Substitutions in a nanobody modelled against a DtxR-family regulator

The nanobody covers one face of a helix, an adjoining strand and part of the N-terminal loop of its target, a manganese-dependent DtxR-family transcriptional regulator from Haloarculaceae. All structures and outcomes below are computed, and experiments could show something different. Both chains are numbered sequentially, without an antibody numbering scheme.

Target: MSAESQGPGTDGLAPSPSAVGGTPGRYLLAIHWLADGDAGRVSTGELQRSLDVSGPTVSETVAKLGDRGLVDYQKYRGVTLTPRGDAAATRLARQFCIVTTFFESVLDVPLDDEMTYDIGVTLPADALSRLRELTDRPCIDDCPETAGEDAGCLV

Starting nanobody: EVQLVESGGGLVQAGGSLRLSCAASGFTLSKHLTTWYRQAPGKEREWVAAIYPDGRIAYADSVKGRFTISRDNSKNTVYLQMNSLKPEDTAVYYCNVVIDEGNYLVDAYWGQGTQVTVSS

In silico complex, binder last:
């Protein structure tokens, strides 16, 4: 609970920054990458395996993401991204792809996924944009495995 | 000064239609995610329709096929066309804009809401 208020509408017109990085961001990104079928639903079991965490930890974290309006969670039906959560996950996926592509194609120094993620969430948007300009292979807005190959991004 | 103003609510009979407007000033709507929410008495606020900067559109299952979201960039306004209205659509409807800046979602701007009442 890092935000000043819970959920929409309590702040009126005042902006309330809410960081979407660290563990919350890793969950959103995992849901984004795992969402492959109809409705985009991802089971808590899939998240356990993908993130290598316990079932209770997944349930607790997903509930907190729901409280932040980032996911819709239905017991026995799994987890989907809300529009707000999807916007965050798409940004995280793009940042991840830009960093991966730059380190592999420009620096020839591949990073593990954890470091790639951390760099992506730390850099300001204009720095990421400059990194994208320096690569031989342009990274397009989205890098999913099935649609992302057509979009031109590495995952 | 940043402002979102909803309008177009009112009383309508079941099966009728209303068109809601969300007009923004102080920033450019088309650069951000705009979402219509609604809140019925005694219920939690829920999202119903969203339009992304790239023009992609999402609807909640409860309104698919009846509601249409659209954006007019020249008027800096997002619309929600609500057709085939049902009594369960009765709620205060809010426009919300989320600004994505770096690693932050800025929760951003909420309108004051517009009441929609659907009578049977």
């Amino acid at each position: 609970m890092s935000a000043e208020s819970q959920g929409p509408g309590t702040d009126g017109l005042a902006p309330s920054p809410s960081a979407v990085g660290g563990t919350p961001g890793r969950y959103l990104l995992a849901i984004h990458w795992l969402a492959d079928g109809d409705a985009g639903r991802v089971s808590t079991g899939e998240l356990q395996r993908s993130l290598d965490v316990s079932g209770p930890t997944v349930s607790e974290t997903v509930a907190k993401l729901g409280d932040r309006g980032l996911v819709d969670y239905q017991k026995y039906r799994g987890v989907t991204l809300t529009p707000r959560g999807d916007a965050a996950a798409t940004r995280l996926a793009r940042q991840f792809c830009i960093v991966t592509t730059f380190f592999e194609s420009v620096l020839d120094v591949p990073l593990d996924d954890e470091m790639t993620y951390d760099i992506g969430v730390t850099l300001p948007a204009d720095a990421l944009s400059r990194l994208r300009e320096l690569t031989d292979r342009p990274c397009i807005d989205d890098c999913p495995e099935t649609a992302g190959e057509d979009a031109g991004c590495l995952v | 000064e940043v402002q979102l103003v909803e309008s177009g609510g009112g009383l309508v009979q079941a099966g009728g239609s209303l068109r809601l407007s969300c007009a923004a000033s102080g920033f450019t709507l088309s650069k951000h995610l705009t979402t219509w929410y609604r809140q019925a008495p005694g219920k939690e606020r829920e999202w119903v329709a969203a339009i992304y900067p790239d023009g992609r559109i999402a609807y909640a299952d409860s309104v698919k096929g009846r509601f249409t979201i659209s954006r007019d960039n020249s008027k800096n306004t997002v619309y929600l066309q609500m057709n085939s209205l049902k009594p369960e659509d009765t709620a205060v409807y809010y426009c919300n804009v989320v600004i994505d800046e770096g690693n932050y979602l800025v929760d951003a701007y909420w309108g004051q809401g517009t009441q929609v009442t659907v009578s049977s």

At the start, CDR1, CDR2 and framework W47 gather around target P83, while CDR3 reaches target R84, R91 and the loop from S18 to V20. Each trial makes substitutions in the incumbent, the best nanobody so far, and is compared with it.

Trial 1 is K31D/Y52F. K31 in CDR1 has no steady contact, while Y52 in CDR2 packs on target P83 and D86 and hydrogen-bonds to D86. The variant ranks higher and becomes the incumbent. F52 gives up the hydrogen bond but extends its packing to target A87, and D31 stays free. Elsewhere, binder D61 pairs with target R41, and binder N103 bonds to target R91. A nonpolar ring may fit this patch better, though neither substitution is tested alone.

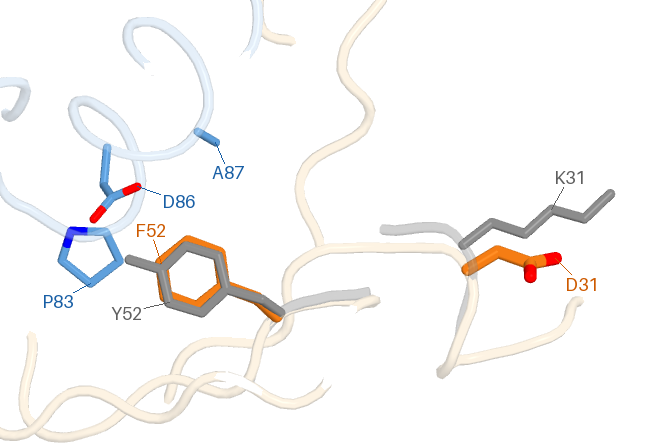
Y52F and K31D, with old side chains gray, new ones orange and target P83, D86 and A87 blue. Only one of the repeated predictions is pictured each time, with dashes for its possible hydrogen bonds; a bond that most other predictions lack is treated as absent in the text.

Trial 2, L33Y/D100R/Y104E/L105Y, starts from that design. L33 in CDR1 packs on target P83. In CDR3, D100 forms a salt bridge with target R91, Y104 rests on target A19, and L105 lies against target V20, R84 and A88 while its backbone bonds to S18. The result is a large predicted loss, with no reliable placement of the nanobody. Charge repulsion at position 100 and crowding by the tyrosines are plausible causes.

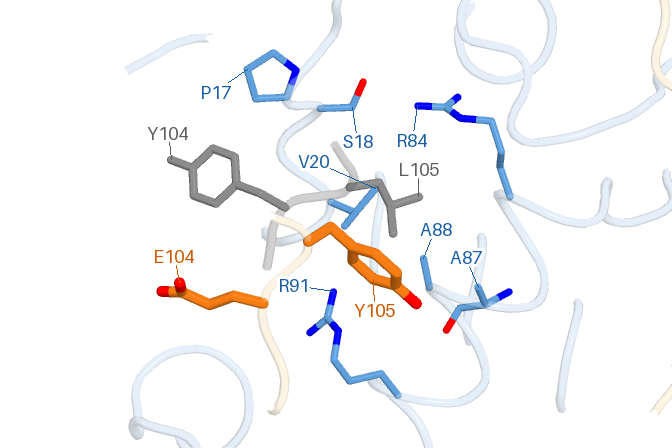
L105Y and Y104E, overlaid on the earlier pose near target S18, V20, R84 and A88.

Trial 3, L33Q/A50K, replaces two residues that pack on target P83, one each in CDR1 and CDR2. Computed binding goes down sharply. The nanobody sits differently, with Q33 hydrogen-bonding to target D86 and touching A87, and K50 forming a salt bridge with D86. These polar contacts apparently cannot replace the nonpolar cover on the proline.

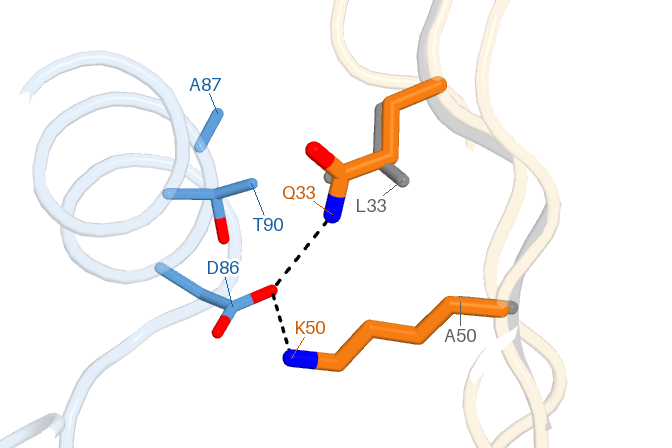
L33Q and A50K near target D86, A87 and T90, with the old binder overlaid on the new pose.

Trial 4 is F52Y/N103S/D107N/Y109R. Besides restoring the hydroxyl beside target D86, it changes three CDR3 residues. N103 hydrogen-bonds to target R91 and the backbones of V20 and V121, D107 pairs with target R84, and Y109 has no steady partner. The variant ranks far lower and lacks a dependable pose. Removing an acid and adding an arginine may be unfavorable near the target's arginines.

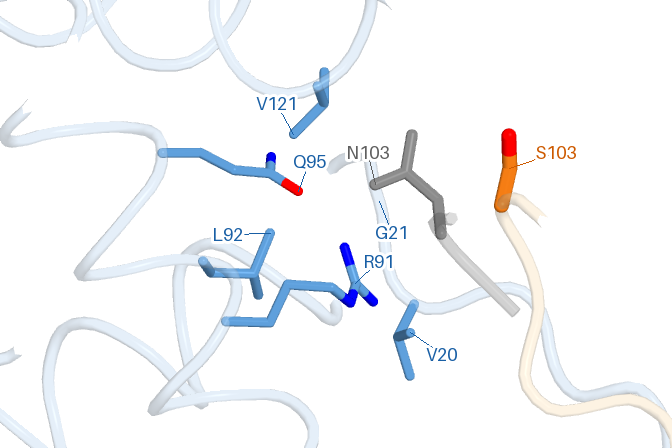
N103S, overlaid on the earlier pose near target V20, R91 and V121.

Trial 5, L33F/R56S/N103L/D107N, alters the packing on target P83, the hydrogen-bonding N103, and the salt bridges from R56 in CDR2 to target D86 and from D107 to target R84. The modelled interaction gets much weaker, and the placement is uncertain. Losing two charge pairs at once is a likely contributor.

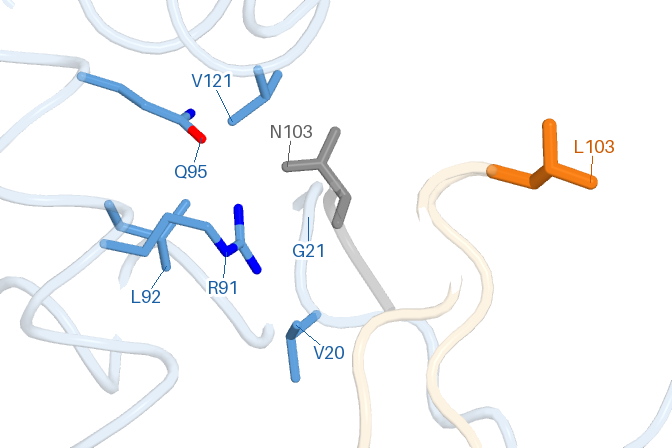
N103L, overlaid on the earlier pose near target V20, R91 and V121.

Trial 6 is T35V/N103S/Y104H/Y109Q. T35 in CDR1 grazes target P83, N103 bonds to target V20, R91 and V121, Y104 touches target A19, and Y109 is free. Computed binding is essentially unchanged, so the incumbent stays. In a shifted pose, V35 still grazes P83, S103 only brushes R91, and H104 packs on target S18 and A19. The D61 bridge to target R41 disappears. Neither that bridge nor the asparagine seems indispensable, although the other substitutions may compensate.

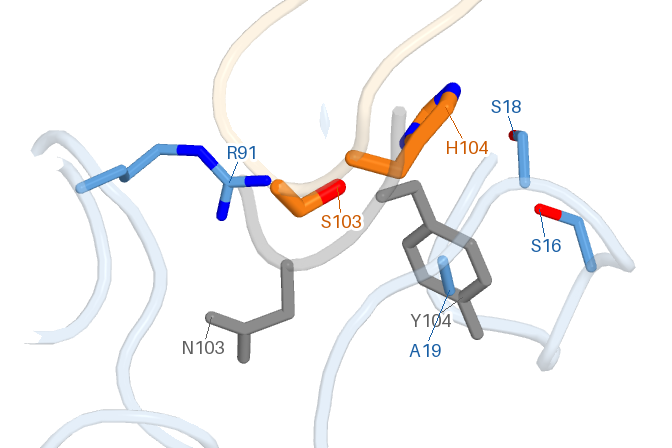
N103S and Y104H near target S18, A19 and R91, with the old binder overlaid on the new pose.

Trial 7, V98W/Y104T/D107Y/Y109T, changes CDR3 residues V98, which skims target R84, Y104 on target A19, D107, which pairs with R84, and the free Y109. It is predicted to weaken binding. The pose shifts, and W98 and binder L33 pack on R84, but T104 and Y107 only brush the target loop. The salt bridges to target R84 and R41 are lost, as are backbone hydrogen bonds to target R91 and V20. Extra packing probably fails to repay these losses.

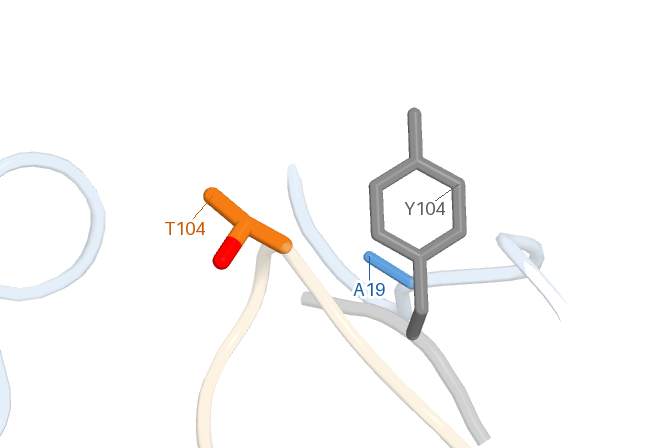
Y104T near target A19, with the old binder overlaid on the new pose.

Trial 8 is R56N/G102P/V106Q/Y109S. R56 pairs with target D86, the backbone of G102 in CDR3 bonds to target R91, V106 skims target S16 and P17, and Y109 is free. A large predicted loss follows, without a trustworthy pose. Asparagine cannot keep the salt bridge, and proline may forbid a bend that glycine allows.

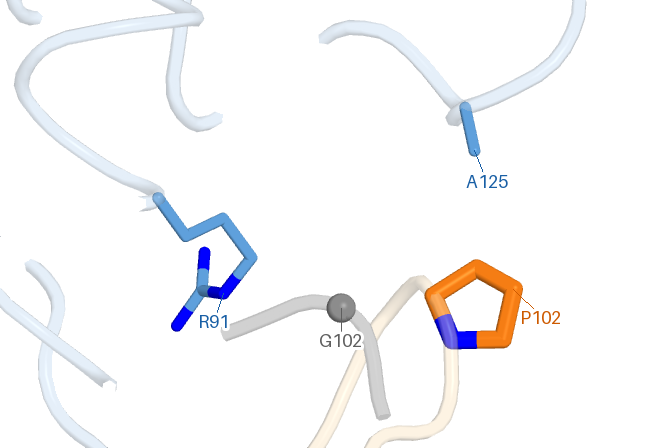
G102P, overlaid on the earlier pose near target R91 and A125.

Trial 9, F52Y/V106L, changes the ring on target P83, D86 and A87 and the valine beside target S16 and P17. The variant ranks lower. Y52 regains its hydrogen bond to D86 but packs only on P83, and L106 grazes target P15. Binder L105 gains a backbone bond to target R84, while N103 loses its bond to target R91. Together with trial 1, this suggests that phenylalanine's broader packing outweighs the hydroxyl, though V106L may contribute.

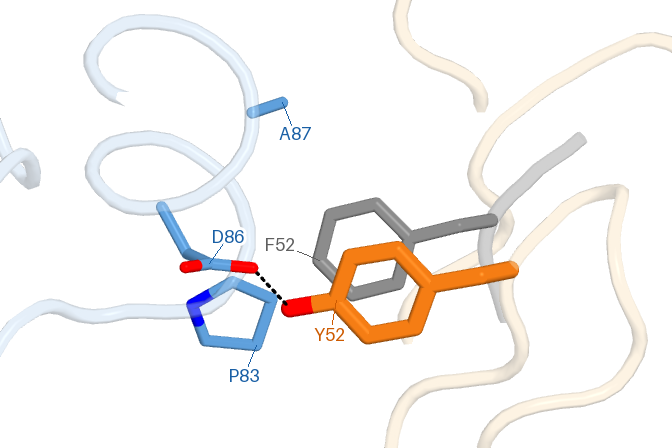
F52Y near target P83, D86 and A87.

Trial 10, Y104M/D107S, replaces the ring on target A19 and the acid paired with target R84. Computed binding goes down steeply. In a shifted pose, M104 packs on target V20, G21, R91 and L92 and takes over the backbone bond to V20 from N103, while S107 skims target P15 and P17. Binder G102 and N103 lose their bonds to R91. CDR3 appears to slip out of register, perhaps because its R84 anchor is gone.

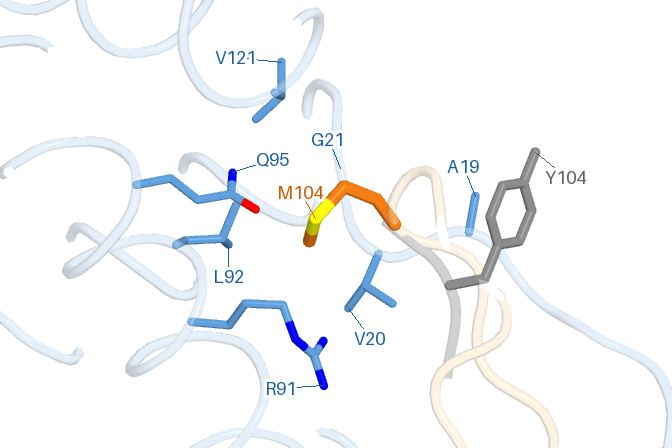
Y104M near target V20, G21, R91 and L92.

Trial 11, Y104L/L105W, changes the ring on target A19 and the leucine against target V20, R84 and A88. The modelled interaction gets far weaker. The pose shifts, L104 grazes target P15, and W105 packs on target V20, A87 and A88 without the backbone bond to S18. Binder N103 loses its bonds to target V20 and R91. Tryptophan is probably too bulky to let the two backbones pair.

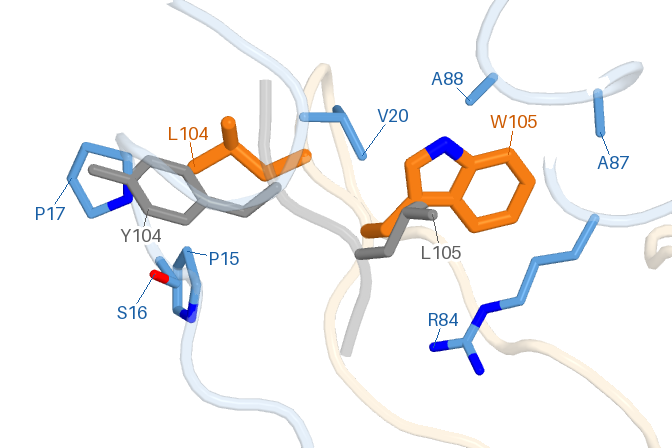
L105W and Y104L near target P15, V20, A87 and A88.

Trial 12, F52Y/R56K/Y104L/L105W, combines the same pair with substitutions at the two CDR2 residues contacting target D86. It ranks far lower, with no settled pose. The CDR3 pair could account for this, so little is learned about lysine at 56.

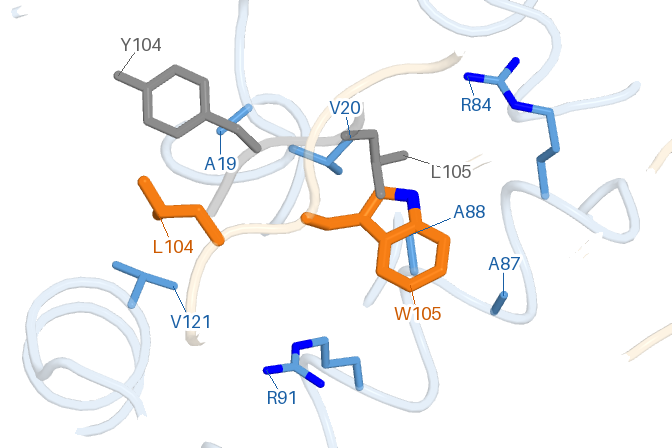
L105W and Y104L near target A19, V20, R84 and A88.

Trial 13 is N103K/Y104R, affecting the asparagine bonded to target V20, R91 and V121 and the ring on target A19. The outcome is a predicted loss. K103 keeps the backbone bonds and adds target T122, and R104 packs on target P17, S18 and A19. However, position 103 no longer bonds to R91, and binder D100 stops packing on it. Added positive charge near that arginine may outweigh the new contacts.

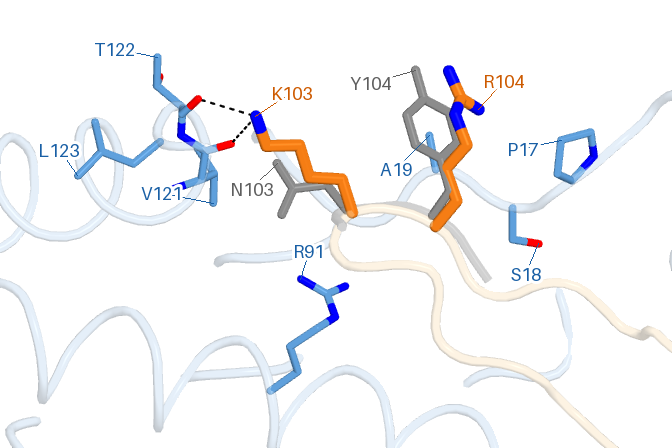
N103K and Y104R near target S18, A19, R91, V121 and T122.

Trial 14, N103M/A108R, replaces that same asparagine and a CDR3 alanine with no steady contact. It is predicted to weaken binding greatly, and no reliable pose emerges. The earlier contacts do not explain so large an effect, given that serine at 103 is tolerated in trial 6.

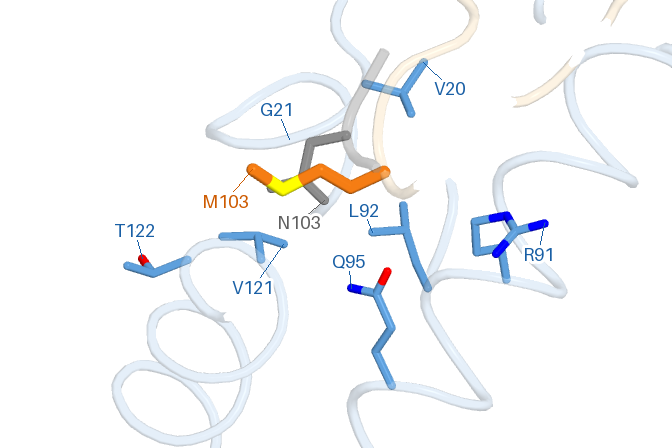
N103M near target V20, R91, Q95 and V121.

Trial 15 is A58R/V98L/D100E/Y104N. A58 in CDR2 has no steady contact, V98 skims target R84, D100 pairs with target R91, and Y104 rests on target A19. This is a predicted gain, and the variant becomes the incumbent. R58 forms a salt bridge with target D86 and bonds to the backbone of target L81. L98 packs on R84, E100 keeps the R91 bridge and packs on target A87, and N104 only brushes target S18 and A19. Binder N103 gains a bond to target Q95. Longer side chains seem to add contacts while preserving the charge pairs, but their shares cannot be separated.

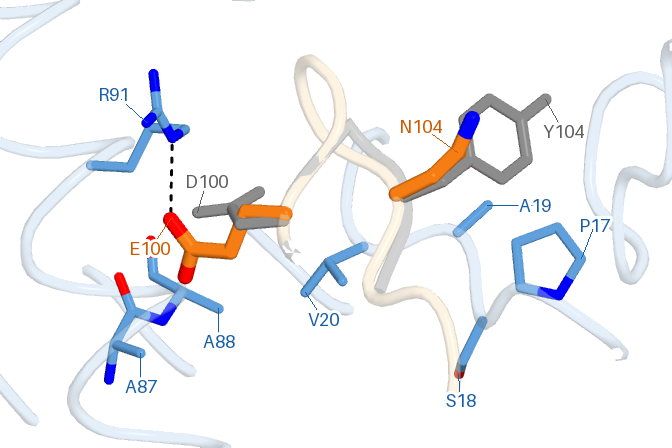
D100E and Y104N near target S18, A19, A87 and R91.

Trial 16 applies F52Y/R58A/L105P/V106L to the new incumbent. F52 packs on target P83, D86 and A87, R58 engages target L81 and D86, L105 contacts target S18, V20, R84 and A88, and V106 grazes target P15. Computed binding goes down markedly. In a shifted pose, Y52 bonds to D86 but leaves A87, A58 is free, P105 rests on target S16 and A19, and L106 skims target A87 and R91. Backbone pairing with S18 and V20 is lost. Proline lacks an amide hydrogen, which may compound the removal of R58.

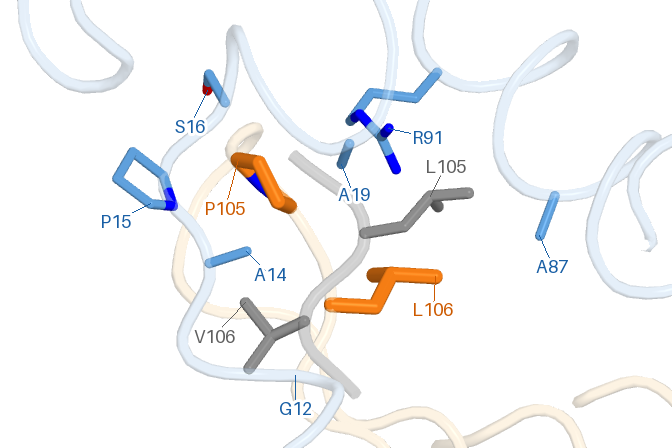
L105P and V106L near target S16, A19, A87 and R91, with the old binder overlaid on the new pose.

The best design overall comes from trial 15 and carries K31D/Y52F/A58R/V98L/D100E/Y104N. It ranks far higher than the start, and its interface is predicted with confidence.

Final nanobody: EVQLVESGGGLVQAGGSLRLSCAASGFTLSDHLTTWYRQAPGKEREWVAAIFPDGRIRYADSVKGRFTISRDNSKNTVYLQMNSLKPEDTAVYYCNVLIEEGNNLVDAYWGQGTQVTVSS

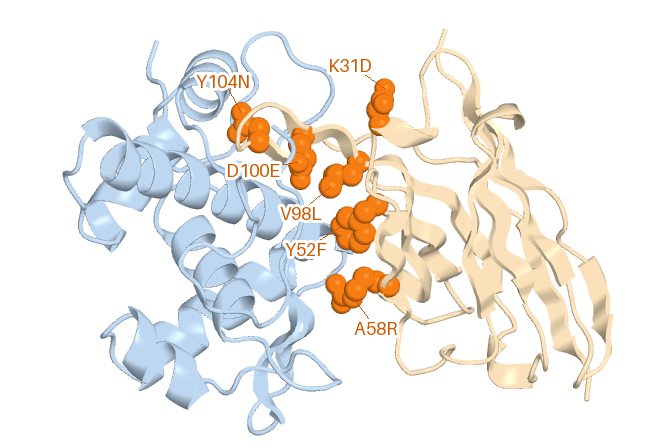
The final complex, with the target pale blue, the binder pale orange and side chains that differ from the start as orange spheres.

For this target, the predictions favor nonpolar cover on P83 from binder L33, W47, A50 and F52, with phenylalanine apparently preferred to tyrosine. They favor complementary charges along the helix, with binder arginines at 56 and 58 for target D86, an acid at 100 for target R91, and aspartate at 107 for target R84, against which binder L98 also packs. In CDR3, they favor leucine at 105 and backbone pairing of positions 103 and 105 with target V20 and S18, while position 104 tolerates histidine or asparagine. Although these preferences all rest on combined substitutions, the predictions argue against polar residues over target P83, lost salt bridges to the helix, added positive charge in CDR3, proline at binder 102 or 105, and aromatic bulk at 105.